The starting design is a 65-residue minibinder with two main helices, and the prediction finds no reliable way to seat it on its target, adenosylcobinamide kinase from Actinomycetota. Every structure and binding outcome here is computed rather than measured.

Target sequence: MRTLVTGGVRSGKSRVAEDLLAGRPGVTYVATGPRADDPDWQARVAAHRARRPRDWSTLETADLADALRRLRGPALVDCAGTWLTAVLDGLGAWDTPRAGWEPGLHERTADVVAAWAACPHDLVVVTNEVGWGVVPAHHSGRVFADELGRLNQQLAGAADRVLLVVAGRVLTLPGG

Starting binder: HSLSDPRFDRRQRRRLRNERRVLRRIFRLFLNDAERRDFVRQLRDIFSEIFDDDLTDDDIYRFLA

Co-folded model of the target and the binder:
Amino acid sequence: MRTLVTGGVRSGKSRVAEDLLAGRPGVTYVATGPRADDPDWQARVAAHRARRPRDWSTLETADLADALRRLRGPALVDCAGTWLTAVLDGLGAWDTPRAGWEPGLHERTADVVAAWAACPHDLVVVTNEVGWGVVPAHHSGRVFADELGRLNQQLAGAADRVLLVVAGRVLTLPGG
Amino acid sequence: HSLSDPRFDRRQRRRLRNERRVLRRIFRLFLNDAERRDFVRQLRDIFSEIFDDDLTDDDIYRFLA
Repeated sequence: MRTLVTGGVRSGKSRVAEDLLAGRPGVTYVATGPRADDPDWQARVAAHRARRPRDWSTLETADLADALRRLRGPALVDCAGTWLTAVLDGLGAWDTPRAGWEPGLHERTADVVAAWAACPHDLVVVTNEVGWGVVPAHHSGRVFADELGRLNQQLAGAADRVLLVVAGRVLTLPGG
Repeated sequence: HSLSDPRFDRRQRRRLRNERRVLRRIFRLFLNDAERRDFVRQLRDIFSEIFDDDLTDDDIYRFLA
């Protein structure tokens, strides 16, 4: 079953996602974020590790599609937004015209969506909600919001269900 | 309604304004008629509990309008 978990910052969506896989044997936690020299990122990874069951494994990676294809059991990806940031960084998207990076990005997001859709295991992906109508003031914020919104729509379209975390509560939406 | 309702504290009203934009987008773009009815029912129950009020489906439709 493919479950997409979304919501605002500090909505509790990571905890909701972890609880969906609680008690399951052989769970892989896939961490897609900044490298180890980011102390804020390391604190989040440590907090997640401290509350997860000891038999979960951890995979830190920037190659999400490959990770999804190699899964041998249930998995939690936290999160699609940090993966997207890493891809955009690698493509130089913040400093170059859209035409220079957009085809490469869309190949990568299409590959992740294909791996997501084909995954035979129970898979939970956490993402951020970007559905507000306010356009960010700066260029890099607009790029990120547009592309995460596009990715979230593609993931939701291939999900079996979508969970929206609202004020600490879960609202269940149909998948694609 | 919810954004202008004086029963909400200012932080909750600010947060709900952003959530309203998201909820309206989902309601308008991603749900068929049966799914919209279920979405409204779920949201009514959530908001009734949060705000300690007996909200109706019509309250939610107006919130999403």

Each trial modifies the best design so far, called the parent sequence. The first is L29R, in helix 1, which according to the structural model leaves binding about the same. Neither leucine nor charged arginine gives a dependable placement, so the parent sequence stays.

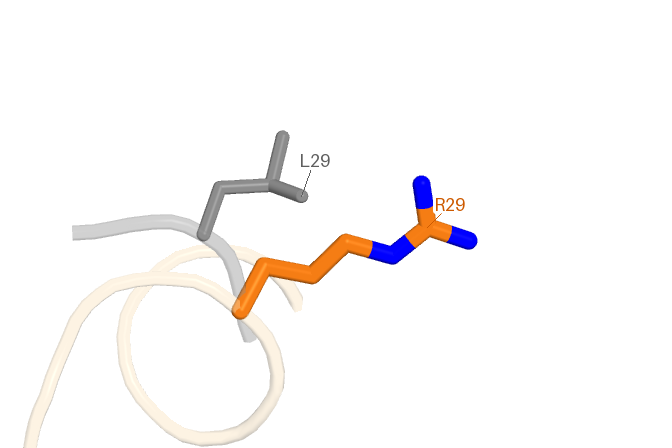
L29R, with no target residue near enough to draw; close-ups show old side chains in gray, new ones in orange and target residues in blue. Here and below, any dashes link polar atoms that lie close in one sampled model; the text follows the consensus of the predictions, so the two can differ.

The predicted outcome for L43I, I46G and E49Y together is a loss of binding. All lie in helix 2, where glycine removes a hydrophobic side chain and may loosen the helix. With neither design convincingly docked, that is only a guess.

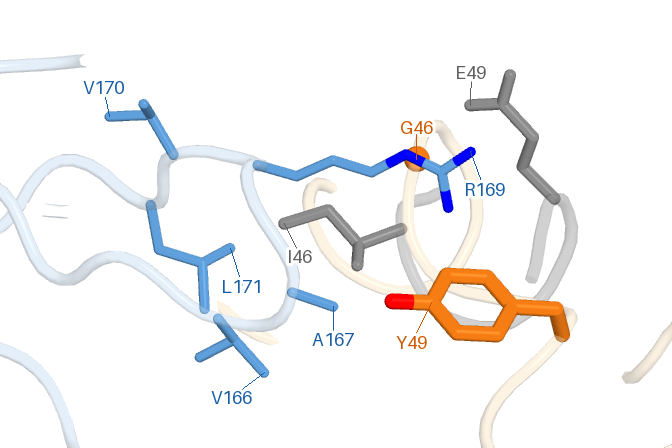
I46G and E49Y, with target Val166, Ala167, Arg169, Val170 and Leu171.

In the variant with R21Y, Q42N and E49D, the modelled interaction is weakened. Helix 1 loses a positive charge and two polar side chains in helix 2 get shorter, but there are no trustworthy contacts to explain the result.

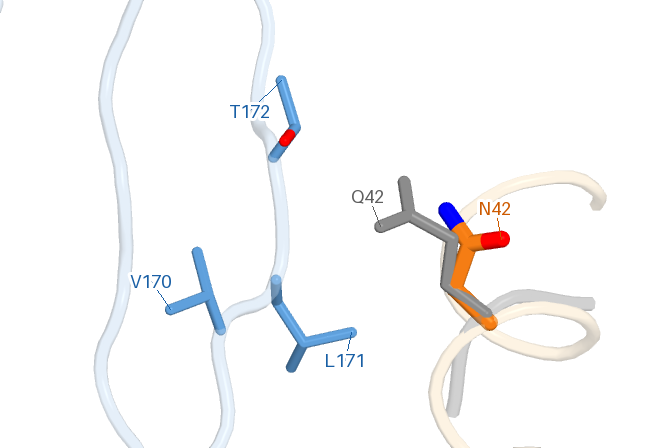
Q42N, with target Val170, Leu171 and Thr172.

What I26F, L43S and I46K do to predicted binding is weaken it. Helix 1 gains a ring, while two hydrophobic positions in helix 2 turn polar or charged. That could cost useful nonpolar surface, although the placement remains uncertain.

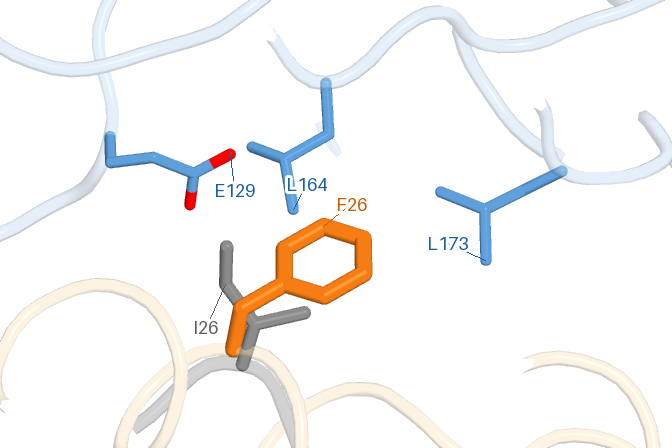
I26F, with the old binder laid onto the new pose beside target Glu129, Leu164 and Leu173.

Predicted affinity for the Q42L variant goes down. Leucine cannot make the side-chain hydrogen bonds of glutamine, so the amide may matter, though neither design docks reliably enough to show it. The starting design is still the parent sequence.

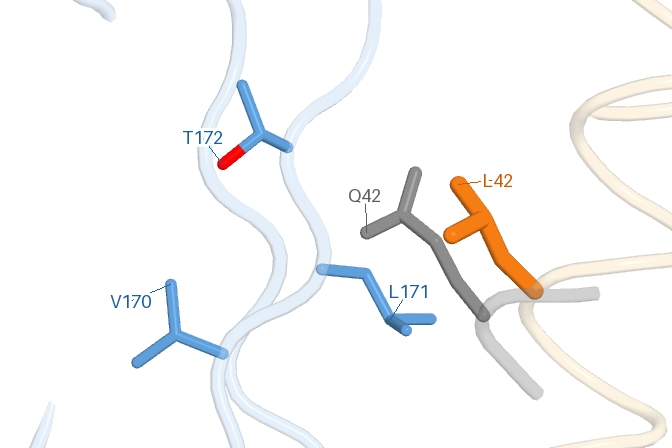
Q42L, with target Val170, Leu171 and Thr172.

The combination of V22F, R28H and E49D is expected to benefit binding, and the binder now takes a well-defined position. In helix 1, Phe22 rests against target Gly7, Glu129, Trp132 and Leu164, while His28 makes no consistent contact. In helix 2, Asp49 forms a salt bridge with target Arg169. The ring and the charge pair plausibly anchor one helix each, but no replacement is isolated, and E49D also appears in an earlier losing set. All three carry forward.

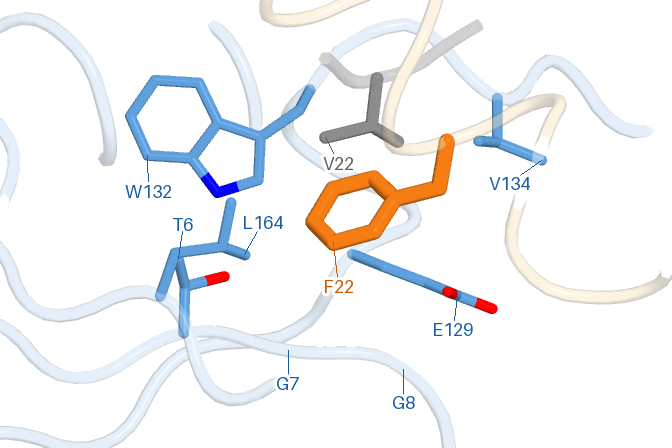
V22F, with target residues including Gly7, Glu129, Trp132 and Leu164.

According to the structural model, I50V increases binding. In helix 2, Ile50 only grazes target Ala167 and Arg169, whereas valine settles against both. Being one carbon smaller may let it fit more closely beside the salt bridge. Val50 is kept.

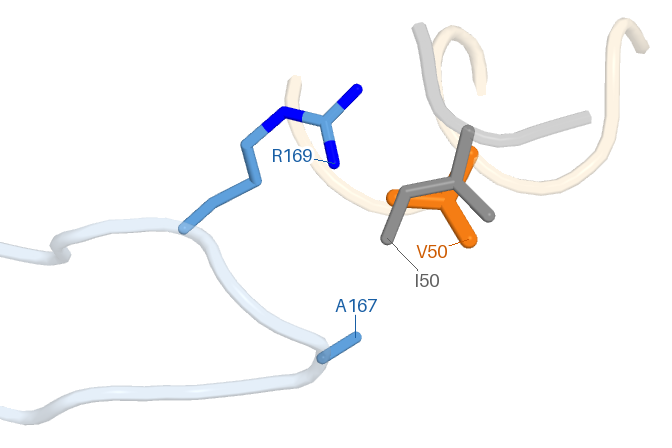
I50V, with target Ala167 and Arg169.

For E19A, F22A and F47M, the computed binding outcome against the parent sequence is a loss. Ala22 retains only target Trp132 among the ring's partners. Ala19 also meets Trp132, replacing glutamate's faint contact with target Val166 and Ala167, and Met47 gives up a light touch on Val166.

The binder shifts as well: its Arg15 reaches target Ala167, but its Leu23, Arg25 and Ile26 leave target Val166, Gly133 and Trp132, respectively. Removing so much bulk may unseat helix 1. The set is dropped.

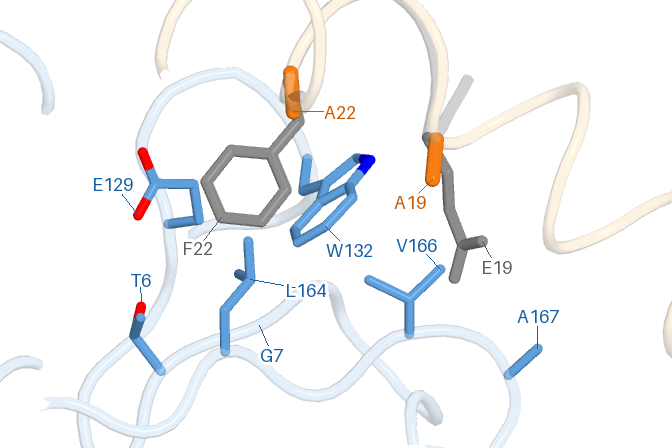
F22A and E19A, with target residues including Glu129, Trp132, Val166 and Ala167.

In the variant with E35I, F47A and V50W, the predicted interaction is weakened, and the binder no longer has a reliable placement. In the parent sequence, Glu35 lies against target Pro174, Phe47 brushes target Val166, and Val50 fits against target Ala167 and Arg169. Tryptophan may be too large for that spot, and alanine may leave a gap, but the effects cannot be separated. None is kept.

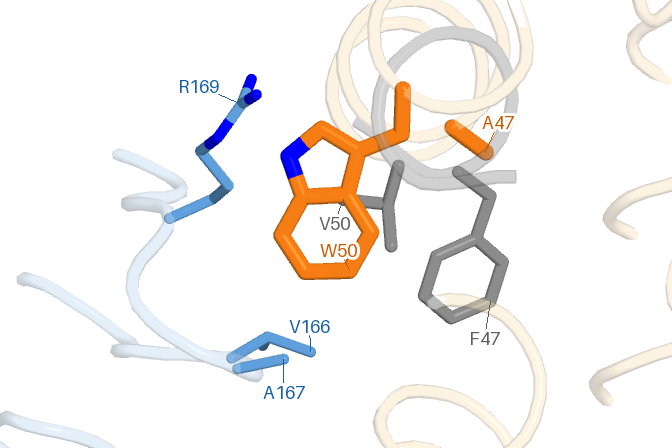
V50W and F47A, with target Val166, Ala167 and Arg169.

What Q42W does to modelled binding is weaken it severely. The binder's Gln42 lies against target Leu171 and hydrogen bonds to the backbone of target Thr172; with tryptophan, the docking becomes uncertain. Since leucine also loses here, the position probably needs a slim side chain whose polar tip can reach that backbone. Glutamine stays.

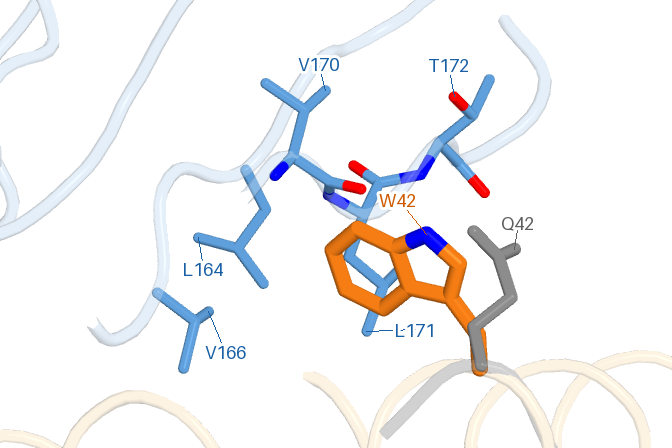
Q42W laid onto the earlier design's pose, with target residues including Val170, Leu171 and Thr172.

Predicted affinity for the F47Y variant goes up. Tyrosine makes full contact with target Val166, which phenylalanine only skims, and the binder's Ile26 gains contact with target Leu164. The added hydroxyl shows no hydrogen bond to the target, so better seating seems the likelier reason. Tyr47 joins the parent sequence.

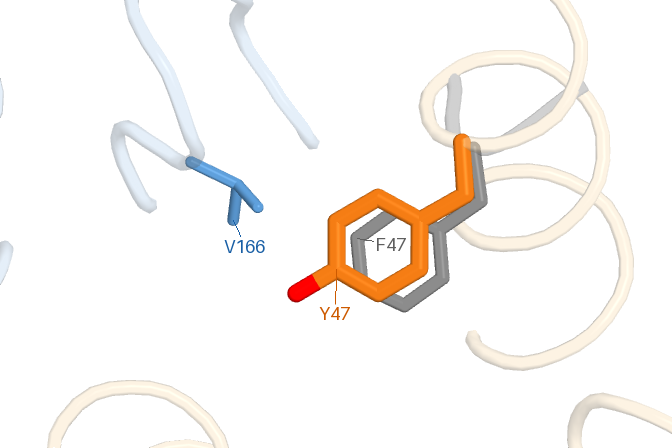
F47Y, with target Val166.

Together, F22V, L29R and E35V are expected to be beneficial for binding. Back as valine, residue 22 gives up target Thr6, Gly7 and Leu164, keeps Glu129 and Trp132, and adds Gly131. The binder's Arg25 gains a hydrogen bond to the backbone of target Val130, while its Glu19 trades target Val166 and a backbone hydrogen bond at Ala167 for contact with Trp132.

Residue 29 has no stable contact before or after, and Val35 takes over from glutamate against target Pro174, a reasonable nonpolar match. The smaller residue 22 may let helix 1 lie closer to the target's Glu129 to Trp132 loop, so the ring appears dispensable in this background. All three are retained.

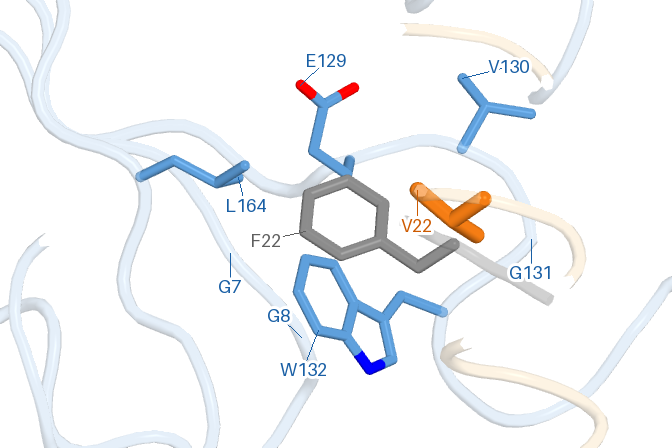
F22V, with target residues including Glu129, Val130, Gly131 and Trp132.

According to the structural model, V22I, L23V and V35E decrease binding. Ile22 holds target Glu129 but loses Gly131 and Trp132. Val23 only brushes target Leu164 and Val166, where leucine sits firmly on Val166, and Glu35 still meets target Pro174. The binder's Glu19 moves from target Trp132 back to Val166 and Ala167, and its Ile26 gains target Leu173, but Arg25 loses its backbone hydrogen bond. Helix 1 seems to ease away from the loop, and the parent sequence stands.

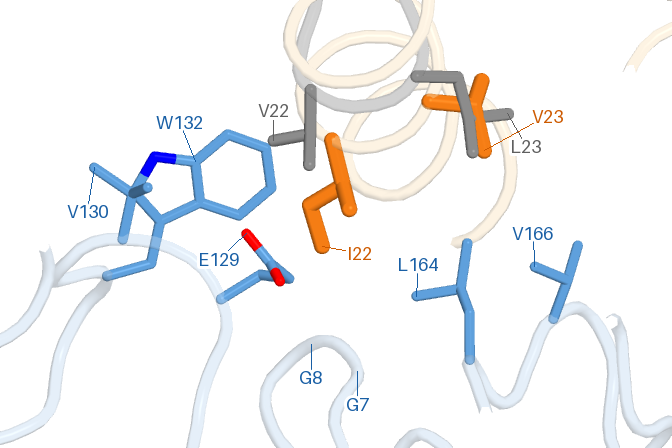
V22I and L23V, with target residues including Glu129, Trp132, Leu164 and Val166.

The predicted binding outcome for F30L, D33P and S48N is a gain. In the binder's connecting loop, Phe30 rests on target Gln153, whereas Leu30 just reaches target Leu173. Positions 33 and 48 have no lasting target contact in either form, and the binder's Ile26 picks up target Glu129. These contacts do not clearly explain the gain, though proline may stabilize the start of helix 2. All three go forward.

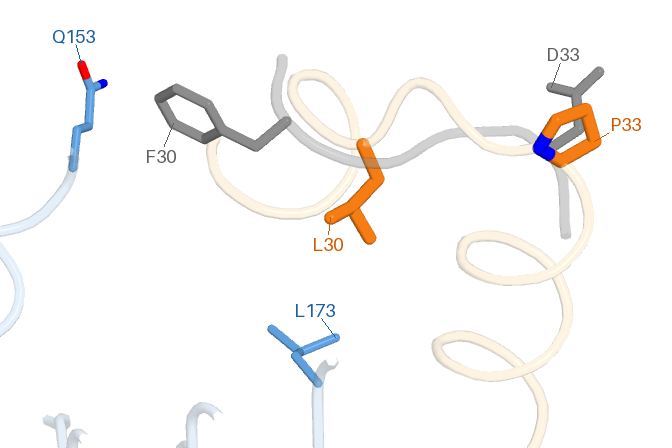
F30L and D33P, with target Gln153 and Leu173.

In the variant with R21P, V22I and R29Q, the computed interaction is weakened. Pro21 touches target Trp132 but forfeits arginine's hydrogen bond to the backbone of target Gly131, and proline within a helix tends to distort it. Gln29 loses a marginal contact with target Gln153. Ile22 again keeps only target Glu129, as the binder's Glu19 regains target Val166 and Ala167. The repetition suggests that isoleucine fits this loop poorly, although it is never tested alone. The set is not kept.

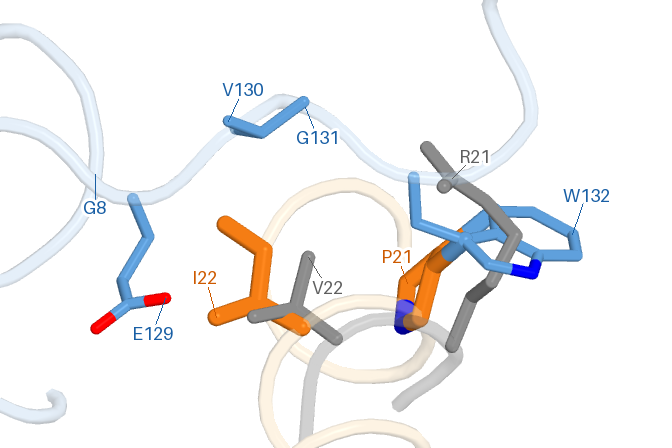
V22I and R21P, with target Gly8, Glu129, Val130, Gly131 and Trp132.

The best design overall carries R28H, L29R, F30L, D33P, E35V, F47Y, S48N, E49D and I50V. It is predicted to bind far better than the start, with a confidently modelled interface.

Final binder: HSLSDPRFDRRQRRRLRNERRVLRRIFHRLLNPAVRRDFVRQLRDIYNDVFDDDLTDDDIYRFLA

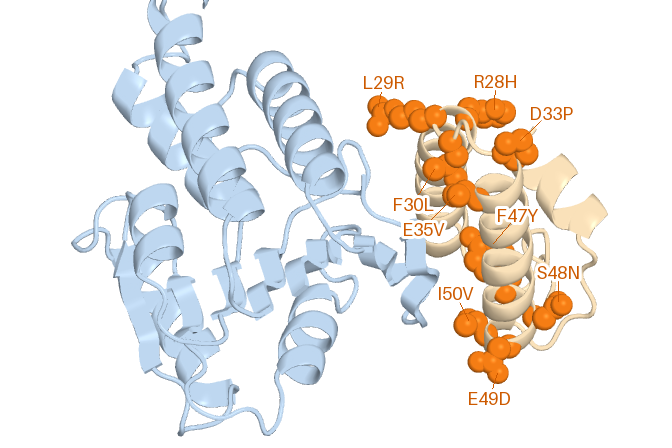
The final complex, with the target pale blue, the binder pale orange and side chains that differ from the start as orange spheres.

The predictions favor a binder that covers the target's nonpolar strand residues and adds polar contacts around them. On helix 2, Phe39, Leu43 and Ile46 gather around target Leu171, Val35 meets target Pro174, and Tyr47 covers target Val166. A compact valine suits position 50, beside the acidic Asp49 that pairs with target Arg169. Position 42 favors glutamine, which reaches the backbone of target Thr172.

On helix 1, the predictions favor hydrophobic Leu23 and Ile26 against target Val166 and Leu164, and a small Val22 against the Glu129 to Trp132 loop. The binder's Arg21 and Arg25 hydrogen bond to that loop's backbone, Arg25 also pairs with target Glu129, and Glu19 lies against target Trp132.

The clearest things to avoid are leucine and especially tryptophan at binder position 42. Alanine or isoleucine at 22, proline at 21, tryptophan at 50 and loss of hydrophobic bulk at 23, 43, 46 or 47 also look unfavorable, though that evidence comes only from combined replacements.